The target is a CZB domain-containing protein from Pseudomonas.

Target sequence: MSTVAEGSASVSALRSFCELAKLDHLIYKFRVYKVLFGVSQERGSDFTDHTHCRLGKWYREGDGALHYAHLAGYKDIDAPHAAVHRCAFDAIDAHASGDTAAMLKAVAEMESASLAVQEGLERVVASGEQSPSLLQRRRESEAQSR

Starting antibody Fv, numbered sequentially along each chain: VH: QVQLQESGPGLVKPSETLSLTCTVSGFGKPLEEWHWVRQAPGKGLEWLGVINDRGETRYNTPFTSRLTISVDTSKNQFSLKLSSVTAADTAVYYCARDLLFEIDHWGQGTLVTVSS VL: EIVLTQSPDFQSVTPKEKVTITCRASQSVGGSLHWYQQKPDQSPKLLIKHAAELVSGIPSRFSGSGSGTDFTLTINSLEAEDAATYYCQQEYEDPYTFGQGTKLEIK

In silico complex, binder last:
């Protein structure tokens, strides 16, 4: 089995997960908005914190932690990711208490944090595509096949 | 509770290899890394390198030719070997645990003196 | 390599006064900067993680602030037990580096 094939599959898996994480958080925000518009009966307790969502598990325990944690951008993900989930809770709580100003502030902060998460994920993918360790494994595989 | 304990000879002759072992309470957490840091007498802290439980290492640039860090998960140990030592390598050597990008626990440190 | 420069190198301080120690990085480290306390003949002890997060069990008189290149450790109302050497450390990129240290003594 070729080290080049493993490196390409690893980068491809990273890109695929990045897109899945973005989709997950888009759906997450949509669920928040449904509550704020009165379309959903979900409560804050129905929403996970950032450590228990798919991105959070990937980051702390999963393939992110095991294979990609050394990549530039990785350390930039967690704080804005935590902020997305915290601001979602804050928005739902403010909505339930009738505090429209606090609710709108929390939504604005949630969206700003969401953008930062996406930017962090894209930096990690870009770093993975250019990682010296992936390039070195490719070179070593090519040399050995001679 | 995380525990770390350094062990090894306190005296090493110049040009020989300094060898230390850190015994830990366990391995296996994601984003868990294990450092060696040293401190020359009266001086500041100097990062030497790091290893994870899969054996992947990163070394501080001046040490890349002389330093080997290794891990033995079956013994709950990771080790440091520093070859071709001189008096400049006399220091207290610390092992330390890094979890989620912060060093949160340190061993007691062990003084290694390089002298004839 | 990211150089961390602390200021001051040494300070003699009266108990109950406020102490400010700064750490400047030669390039941005984001929020990946930590503060350690080291007393004579002891291991370093983590005080502040990720620039501003107080570690559980550390007295609330310690606080941290900053991001990027300029960071501050503050001790409000200094206690005698706070006499120690303080180090900042960056973990943004290899090699991980420490500041040169700030030694605090009690007058």
């Amino acid at each position: 089995m070729s080290t080049v094939a493993e490196g390409s599959a690893s980068v491809s898996a990273l890109r695929s997960f990045c897109e899945l994480a973005k989709l997950d958080h888009l759906i997450y925000k949509f669920r928040v908005y449904k509550v704020l518009f009165g379309v959903s009966q979900e409560r804050g307790s129905d929403f996970t914190d950032h450590t228990h969502c798919r991105l959070g598990k990937w980051y702390r325990e999963g393939d992110g932690a095991l294979h990609y944690a050394h990549l530039a951008g990785y350390k930039d993900i967690d704080a804005p990711h935590a902020a997305v989930h915290r601001c979602a809770f804050d928005a739902i709580d403010a909505h339930a208490s009738g505090d429209t100003a606090a609710m709108l502030k929390a939504v604005a902060e949630m969206e700003s944090a969401s953008l930062a998460v996406q930017e962090g994920l894209e930096r990690v993918v870009a770093s993975g595509e250019q990682s010296p360790s992936l390039l070195q494994r490719r070179r070593e595989s090519e040399a050995q096949s001679r | 509770q995380v525990q770390l304990q350094e062990s090894g000879p306190g005296l090493v002759k110049p040009s020989e290899t300094l060898s230390l072992t850190c015994t830990v309470s366990g391995f296996g957490k994601p984003l868990e890394e294990w450092h060696w840091v040293r401190q020359a007498p009266g001086k500041g802290l100097e990062w030497l390198g790091v290893i994870n439980d899969r054996g992947e290492t990163r070394y501080n640039t001046p040490f890349t030719s002389r330093l080997t860090i290794s891990v033995d998960t079956s013994k709950n140990q990771f080790s440091l070997k520093l070859s071709s030592v001189t008096a400049a390598d006399t220091a207290v050597y610390y092992c330390a645990r890094d979890l989620l990008f912060e060093i949160d626990h340190w061993g007691q440190g062990t003084l290694v003196t390089v002298s004839s | 390599e990211i150089v961390l420069t602390q200021s001051p190198d040494f300070q003699s301080v009266t108990p109950k006064e406020k102490v400010t120690i700064t750490c400047r990085a030669s390039q941005s480290v984001g929020g990946s900067l930590h503060w350690y306390q080291q007393k004579p003949d002891q291991s370093p002890k983590l005080l502040i993680k990720h620039a501003a997060e107080l570690v559980s069990g550390i007295p609330s008189r310690f606080s941290g602030s900053g991001s990027g290149t300029d960071f501050t450790l503050t001790i409000n109302s200094l206690e005698a037990e706070d006499a120690a050497t303080y180090y900042c450390q960056q973990e943004y990129e290899d090699p991980y580096t420490f500041g040169q240290g700030t030694k605090l003594e009690i007058k």

All structures and binding outcomes here are computed predictions, with no measured affinities behind them.

## Mutant 1: VH Pro30 to Leu

VH Pro30, in CDR-H1, rests against the target's Glu61. Changing it to Leu is predicted to impair binding, and the mutant has no reliable docking position. Proline restricts the backbone, so it may steady a loop in an interface with little other support. Pro30 stays.

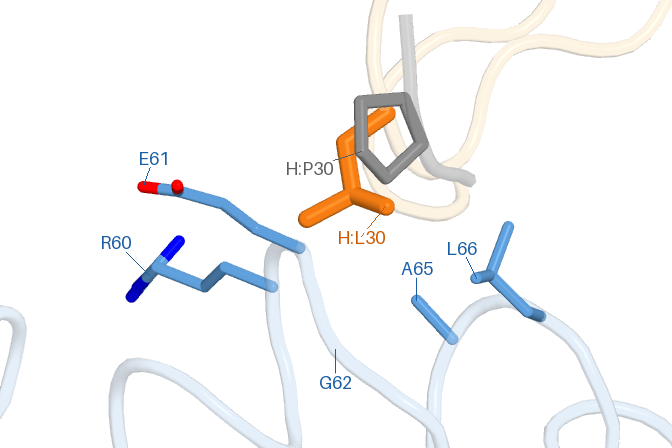
VH Pro30 to Leu, overlaid on the earlier pose, with the old side chain gray, the new one orange and target residues including Glu61, Ala65 and Leu66 blue. Dashes in these pictures mark polar contacts in a single prediction; the discussion ignores those that don't recur across predictions.

## Mutant 2: VH Pro30 to Tyr

The same proline beside target Glu61 now becomes an aromatic Tyr. Predicted binding is weaker than for the starting design, and the change is dropped. The complex is too uncertain to assign contacts to Tyr, though the loss of proline's rigidity is again a possible cause.

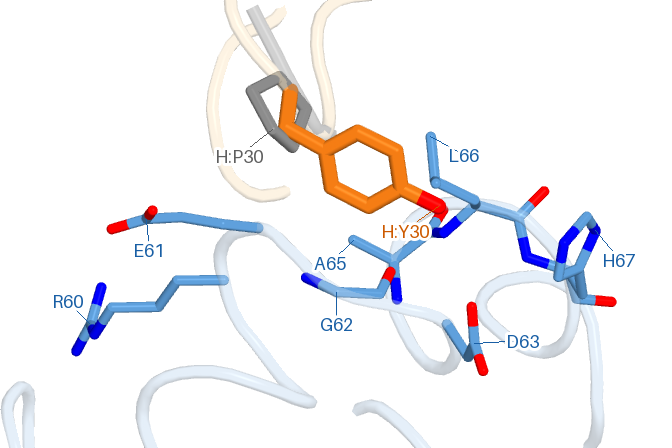
VH Pro30 to Tyr, overlaid on the earlier pose, near target Glu61, Ala65, Leu66 and His67.

## Mutant 3: VL Glu91 to Asp

VL Glu91, in CDR-L3, makes a backbone hydrogen bond with target Lys75. Asp keeps the charge on a side chain one carbon shorter. The change is computed to be unfavorable, with no well-defined binding mode. Reach may matter as well as charge near this lysine, and Glu91 is retained.

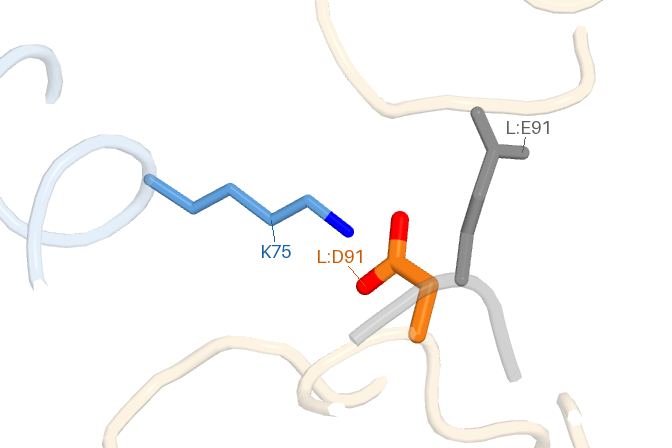
VL Glu91 to Asp beside target Lys75.

## Mutant 4: VH Phe101 to Tyr

In CDR-H3, VH Phe101 lies against target Tyr59, Tyr74 and Lys75, and Tyr adds a hydroxyl to the tip of its ring. This is predicted to be damaging, so Phe remains. The mutant cannot be placed with confidence; perhaps the hydroxyl would have to shed water without finding a partner.

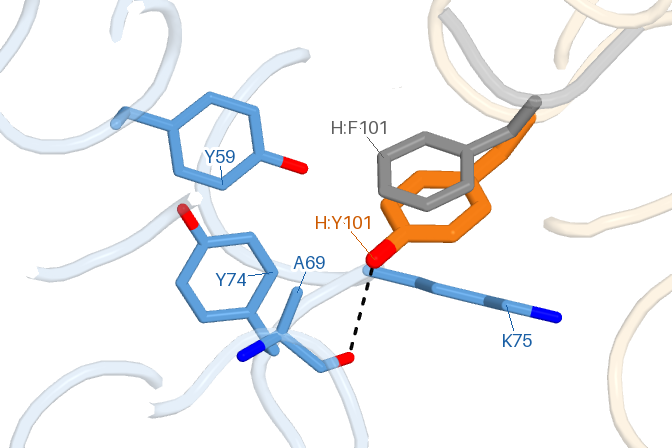
VH Phe101 to Tyr among target Tyr59, Ala69, Tyr74 and Lys75.

## Mutant 5: VH Leu100 to Asp and VH Phe101 to Tyr

VH Leu100, which only grazes target Arg60, becomes Asp, while Tyr again replaces the Phe against target Tyr59, Tyr74 and Lys75. The pair is predicted to impair binding and is set aside. No dependable pose emerges. Since Tyr101 is unfavorable alone, this says little about Asp100.

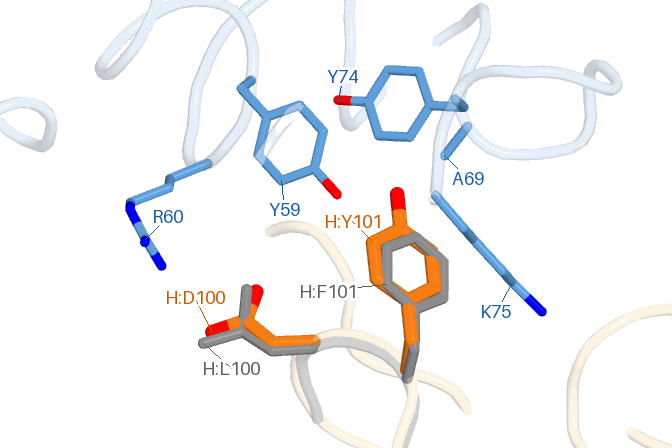
VH Leu100 to Asp and Phe101 to Tyr, overlaid on the earlier pose, with target Tyr59, Arg60, Tyr74 and Lys75.

## Mutant 6: VL Tyr96 to Asp

VL Tyr96, in CDR-L3, hydrogen bonds to target Lys75. With Asp in its place, predicted binding is weaker, and Tyr is kept. The docking becomes uncertain. An acid can pair with lysine, but Asp is probably too short to reach where the tyrosine hydroxyl sits.

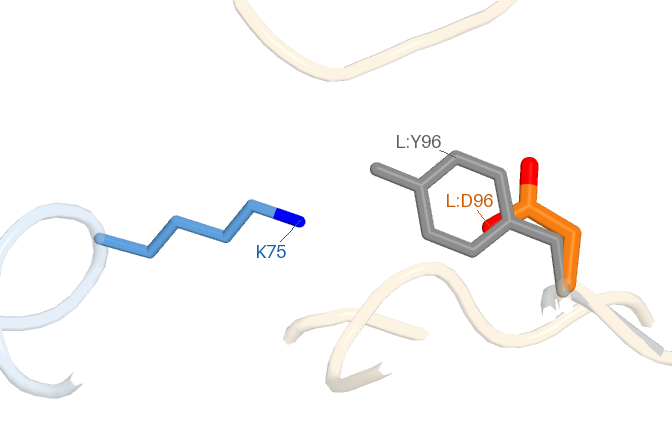
VL Tyr96 to Asp, overlaid on the earlier pose, beside target Lys75.

## Mutant 7: VH Phe101 to Ile

Ile swaps the ring that contacts target Tyr59, Tyr74 and Lys75 for a branched aliphatic group. The result is computed to be unfavorable, leaving the starting sequence as the best design so far. Without a trustworthy pose, one can only suggest that branching next to the backbone suits this site poorly.

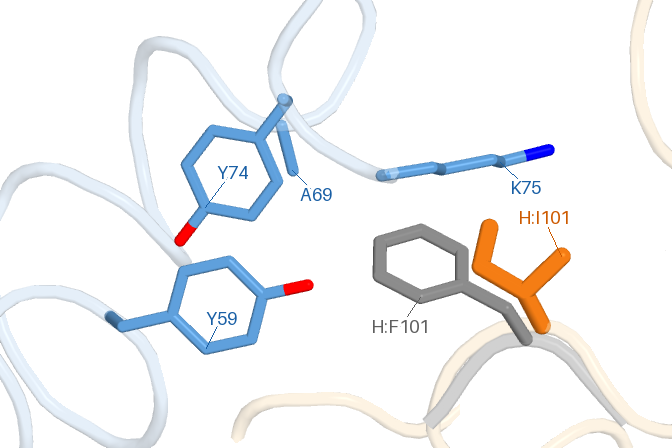
VH Phe101 to Ile, overlaid on the earlier pose, with target Tyr59, Tyr74 and Lys75.

## Mutant 8: VL Gly31 to Trp

VL Gly31, in CDR-L1, has no consistent contact with the target, and Trp puts the largest side chain where there was none. The change is predicted to improve binding greatly, and this mutant becomes the best design so far.

The indole lies across target Ala79, Pro80 and Ala116. These small, nonpolar residues belong to helices and leave room for a broad, flat ring. Covering them probably gives the antibody a hydrophobic anchor that glycine cannot supply.

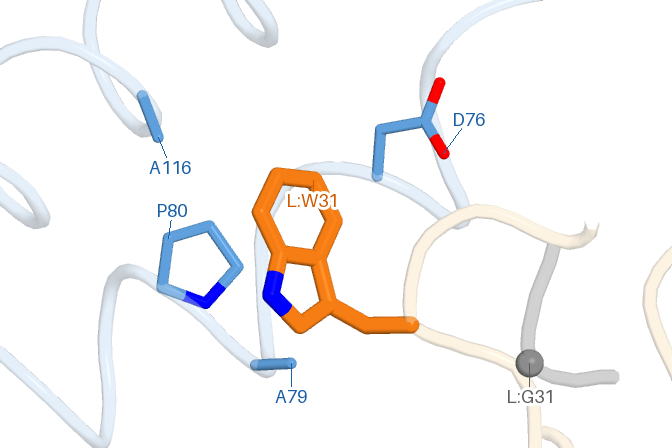
VL Gly31 to Trp with target Asp76, Ala79, Pro80 and Ala116.

## Mutant 9: VH Leu31 to Gln

VH Leu31, in CDR-H1, touches target Ala65, and Gln is a polar replacement of similar size. It is predicted to be damaging, so Leu stays. Gln contacts target Ala69 instead, while VH Pro30 picks up target Ala65 and Leu66. The rearranged contacts apparently do not compensate for losing a hydrophobic side chain.

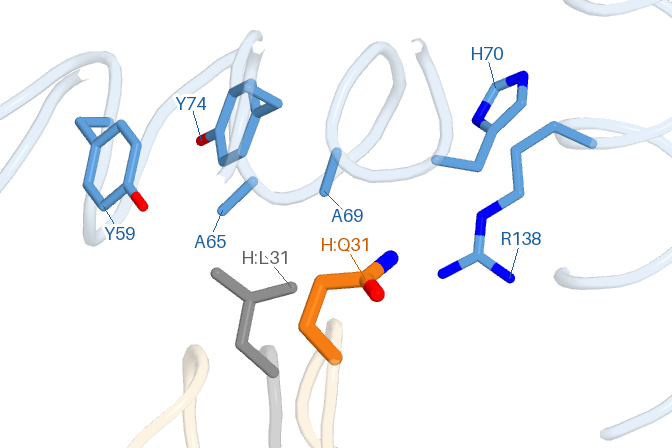
VH Leu31 to Gln near target Tyr59, Ala65, Ala69 and Tyr74.

## Mutant 10: VL Ser32 to Lys

Next to the new tryptophan, VL Ser32 makes glancing contact with target Lys75. When it becomes Lys, predicted binding is far weaker, and the change is discarded. The antibody no longer settles into a clear position. Crowding and repulsion from Lys75 are both plausible, but this mutant cannot separate them.

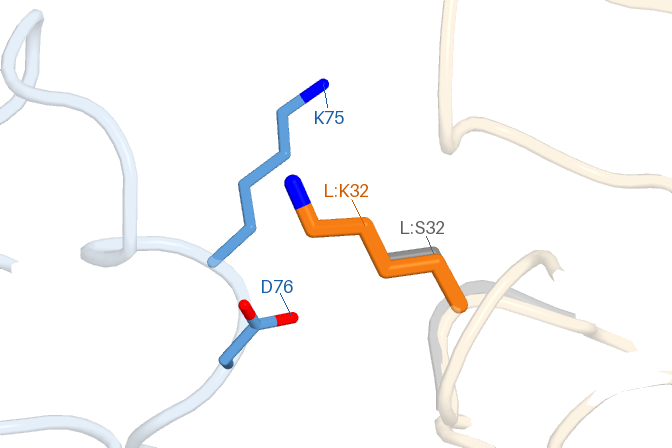
VL Ser32 to Lys, overlaid on the earlier pose, with target Lys75 and Asp76.

## Mutant 11: VL Tyr92 to Gln

VL Tyr92, in CDR-L3, brushes target Lys75 and Asp76. Gln is predicted to be tolerated, with no clear gain, and is not carried forward. It touches the same residues just as lightly, while VH Leu31 gains contact with target Ala69. The aromatic ring seems to contribute little here.

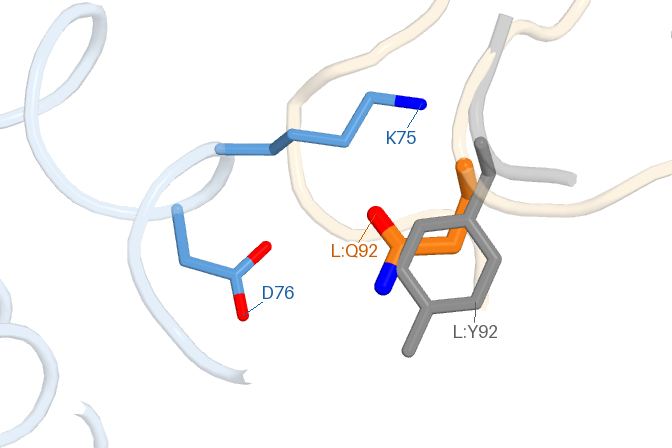
VL Tyr92 to Gln beside target Lys75 and Asp76.

## Mutant 12: VH Phe101 to Leu

In the best design so far, VH Phe101 sits against target Tyr74 and Lys75. Changing it to Leu leaves predicted binding about the same, and Phe is kept.

Leu holds only the Lys75 contact. Around that lysine, VH Glu33 gains a salt bridge, VH Arg58 brings a like charge close, and VL Glu91 loses its backbone hydrogen bond. VH Pro30 also meets target Ala65. These gains and losses may cancel. Leu branches farther from the backbone than Ile, but Ile was tried without VL Trp31, so shape need not explain their different outcomes.

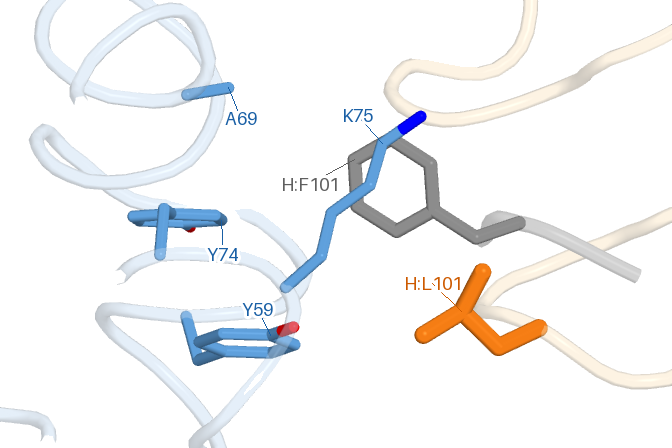
VH Phe101 to Leu among target Tyr59, Ala69, Tyr74 and Lys75.

## Mutant 13: VH Leu100 to Asp

VH Leu100 now leans on target Arg60, and this time Asp is the only change. It is predicted to be advantageous and joins VL Trp31 in the best design so far.

Asp keeps the contact with Arg60 and adds a salt bridge, the likely source of the gain. Elsewhere, VH Phe101 reaches target Asp78 and VL Trp31 hydrogen bonds to target Glu109, although VH Arg58 comes close to the like-charged target Lys75. In mutant 5, any benefit may have been masked by Tyr101 or by the absence of the tryptophan anchor.

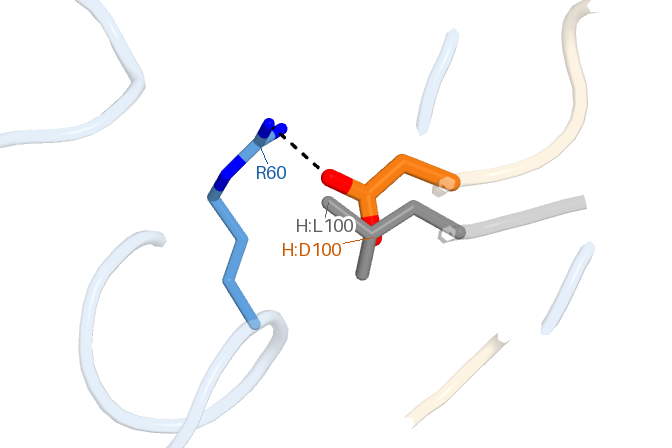
VH Leu100 to Asp beside target Arg60.

## Mutant 14: VL Trp31 to Tyr and VL Glu91 to Gln

VL Trp31 at this stage covers target Ala79, Pro80, Ala83, Glu109, Ser112 and Ala113, with a hydrogen bond to Glu109. VL Glu91 holds target Lys75 through a salt bridge and a backbone hydrogen bond. Changing them to Tyr and Gln is computed to be strongly unfavorable, and neither change is kept.

Tyr retains Ala79, Pro80 and Ala83 but loses the stretch from Glu109 to Ala113, and the neutral Gln hardly engages Lys75. Target Asp78 also loses its contact with VH Phe101, its hydrogen bond with VL His50 and its like-charged neighbor VH Glu102. Both the smaller ring and the missing charge could contribute, in unknown proportions.

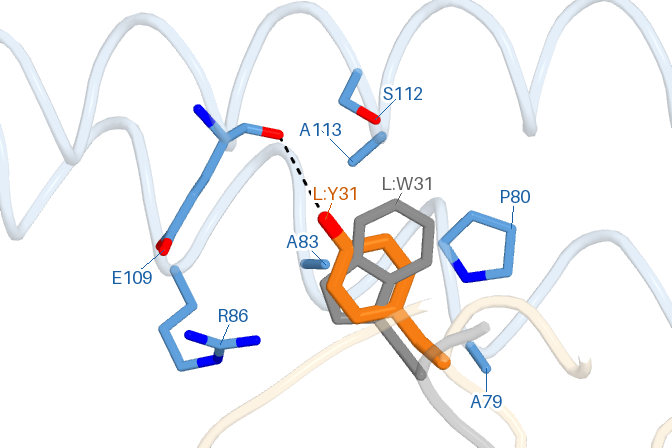
VL Trp31 to Tyr with target Ala79, Pro80, Ala83, Glu109, Ser112 and Ala113.

## Mutant 15: VH Pro30 to Leu

VH Pro30, now resting on target Ala65, is again changed to Leu. Predicted binding is essentially unchanged, so Pro remains. Leu spreads over target Glu61, Ala65 and Leu66, and VL Tyr96 settles against target Lys75, while VH Phe101 loses target Asp78. The contrast with mutant 1 suggests that proline matters less once the interface is anchored elsewhere.

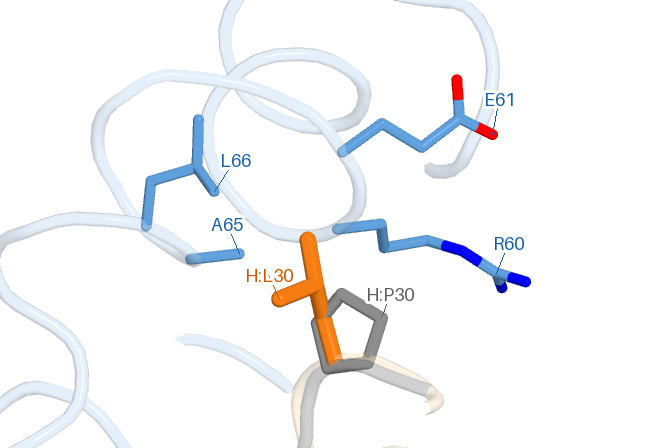
VH Pro30 to Leu near target Arg60, Glu61, Ala65 and Leu66.

## Mutant 16: VH Phe101 to Trp and VL Tyr92 to Lys

VH Phe101, in contact with target Tyr59, Lys75 and Asp78, becomes Trp. VL Tyr92, which now has no persistent partner on the target, becomes Lys. Together they are predicted to improve binding, and both are carried forward.

Trp keeps those contacts and adds a hydrogen bond to Tyr59, while Lys forms a salt bridge with target Asp76. Another salt bridge appears between VH Glu56 and target Arg138. Either change could account for the gain, and neither is tried alone.

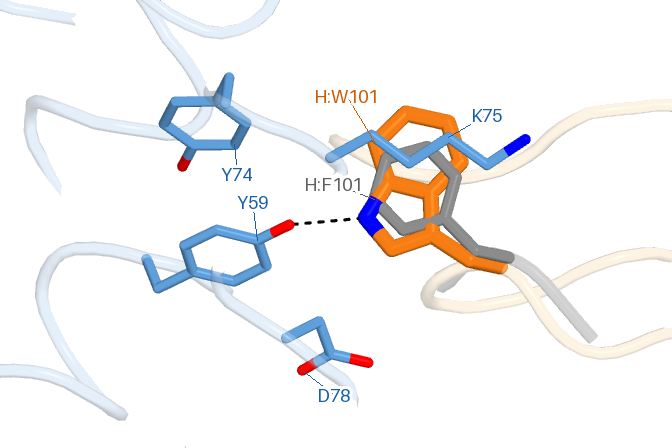
VH Phe101 to Trp among target Tyr59, Tyr74, Lys75 and Asp78.

## Mutant 17: VH Arg54 to Trp and VH Trp101 to Asp

VH Arg54, in CDR-H2, sits near the like-charged target Arg138 and becomes Trp. VH Trp101, which hydrogen bonds to target Tyr59 and lies against it, Lys75 and Asp78, becomes Asp. Predicted binding is weaker, and the pair is dropped.

Trp54 contacts target Ala69, His70, Arg137 and Arg139, and VH Asp53 gains a hydrogen bond to target Ser141. Asp101 still bonds to Tyr59 and touches Lys75, but gives up the other ring contacts and puts a negative charge near Asp78. The VH Glu56 salt bridge disappears, VL Glu91 fits less closely against Lys75, and VH Arg58 is no longer near that lysine. Losses at position 101 may outweigh the new contacts, though Trp54 could itself be costly.

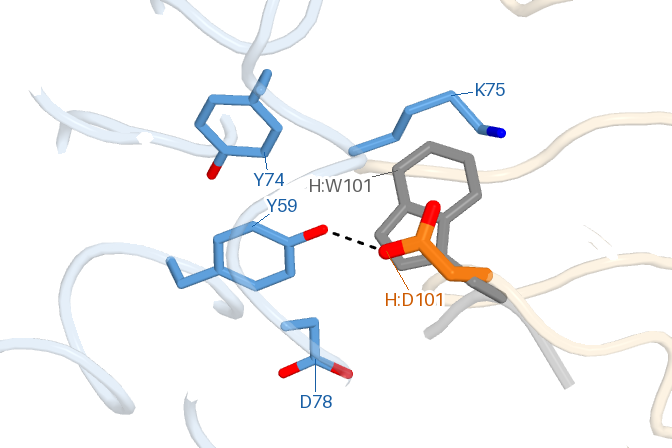
VH Trp101 to Asp among target Tyr59, Tyr74, Lys75 and Asp78.

## The final design

The best design overall is mutant 16, which carries VL Gly31 to Trp, VL Tyr92 to Lys, VH Leu100 to Asp and VH Phe101 to Trp. Its predicted binding is far stronger than that of the starting design, and its interface is modelled with confidence.

Final sequence: VH: QVQLQESGPGLVKPSETLSLTCTVSGFGKPLEEWHWVRQAPGKGLEWLGVINDRGETRYNTPFTSRLTISVDTSKNQFSLKLSSVTAADTAVYYCARDLDWEIDHWGQGTLVTVSS VL: EIVLTQSPDFQSVTPKEKVTITCRASQSVGWSLHWYQQKPDQSPKLLIKHAAELVSGIPSRFSGSGSGTDFTLTINSLEAEDAATYYCQQEKEDPYTFGQGTKLEIK

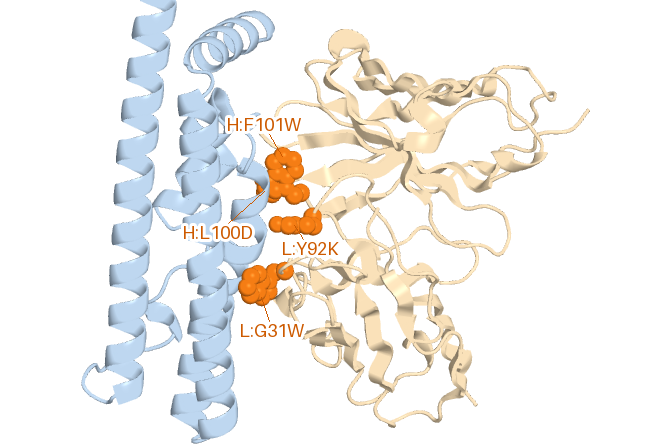
The whole final complex, with the target pale blue, the antibody pale orange and the side chains that differ from the start as orange spheres.

## What this target wants from a binder

The predictions most clearly favor a broad aromatic side chain at VL 31. Trp there spans the helical surface formed by target Ala79, Pro80, Ala83, Ser112 and Ala113, and hydrogen bonds to Glu109. Nearby, VL His50 bonds to target Asp78, though it is never varied.

They also favor charges matched to individual partners: Asp at VH 100 for target Arg60, and Glu at VL 91, supported by Tyr at VL 96, for target Lys75. Lys at VL 92, facing target Asp76, is favored jointly with Trp at VH 101, against target Tyr59, Lys75 and Asp78. VH 101 appears to suit a large, mostly hydrophobic side chain, with Leu able to stand in for Phe. In CDR-H1, Leu is preferred to Gln at VH 31, while VH 30 accepts Pro or Leu once the other contacts are established.

The predictions argue against Lys at VL 32 and against shortening VL 91 or VL 96 to Asp, all near target Lys75. Tyr at VH 30 and Tyr or Ile at VH 101 are disfavored, at least in the starting design. Two combinations are also predicted to be damaging: a smaller ring at VL 31 with a neutral VL 91, and Trp at VH 54 with an acid at VH 101, beside target Asp78.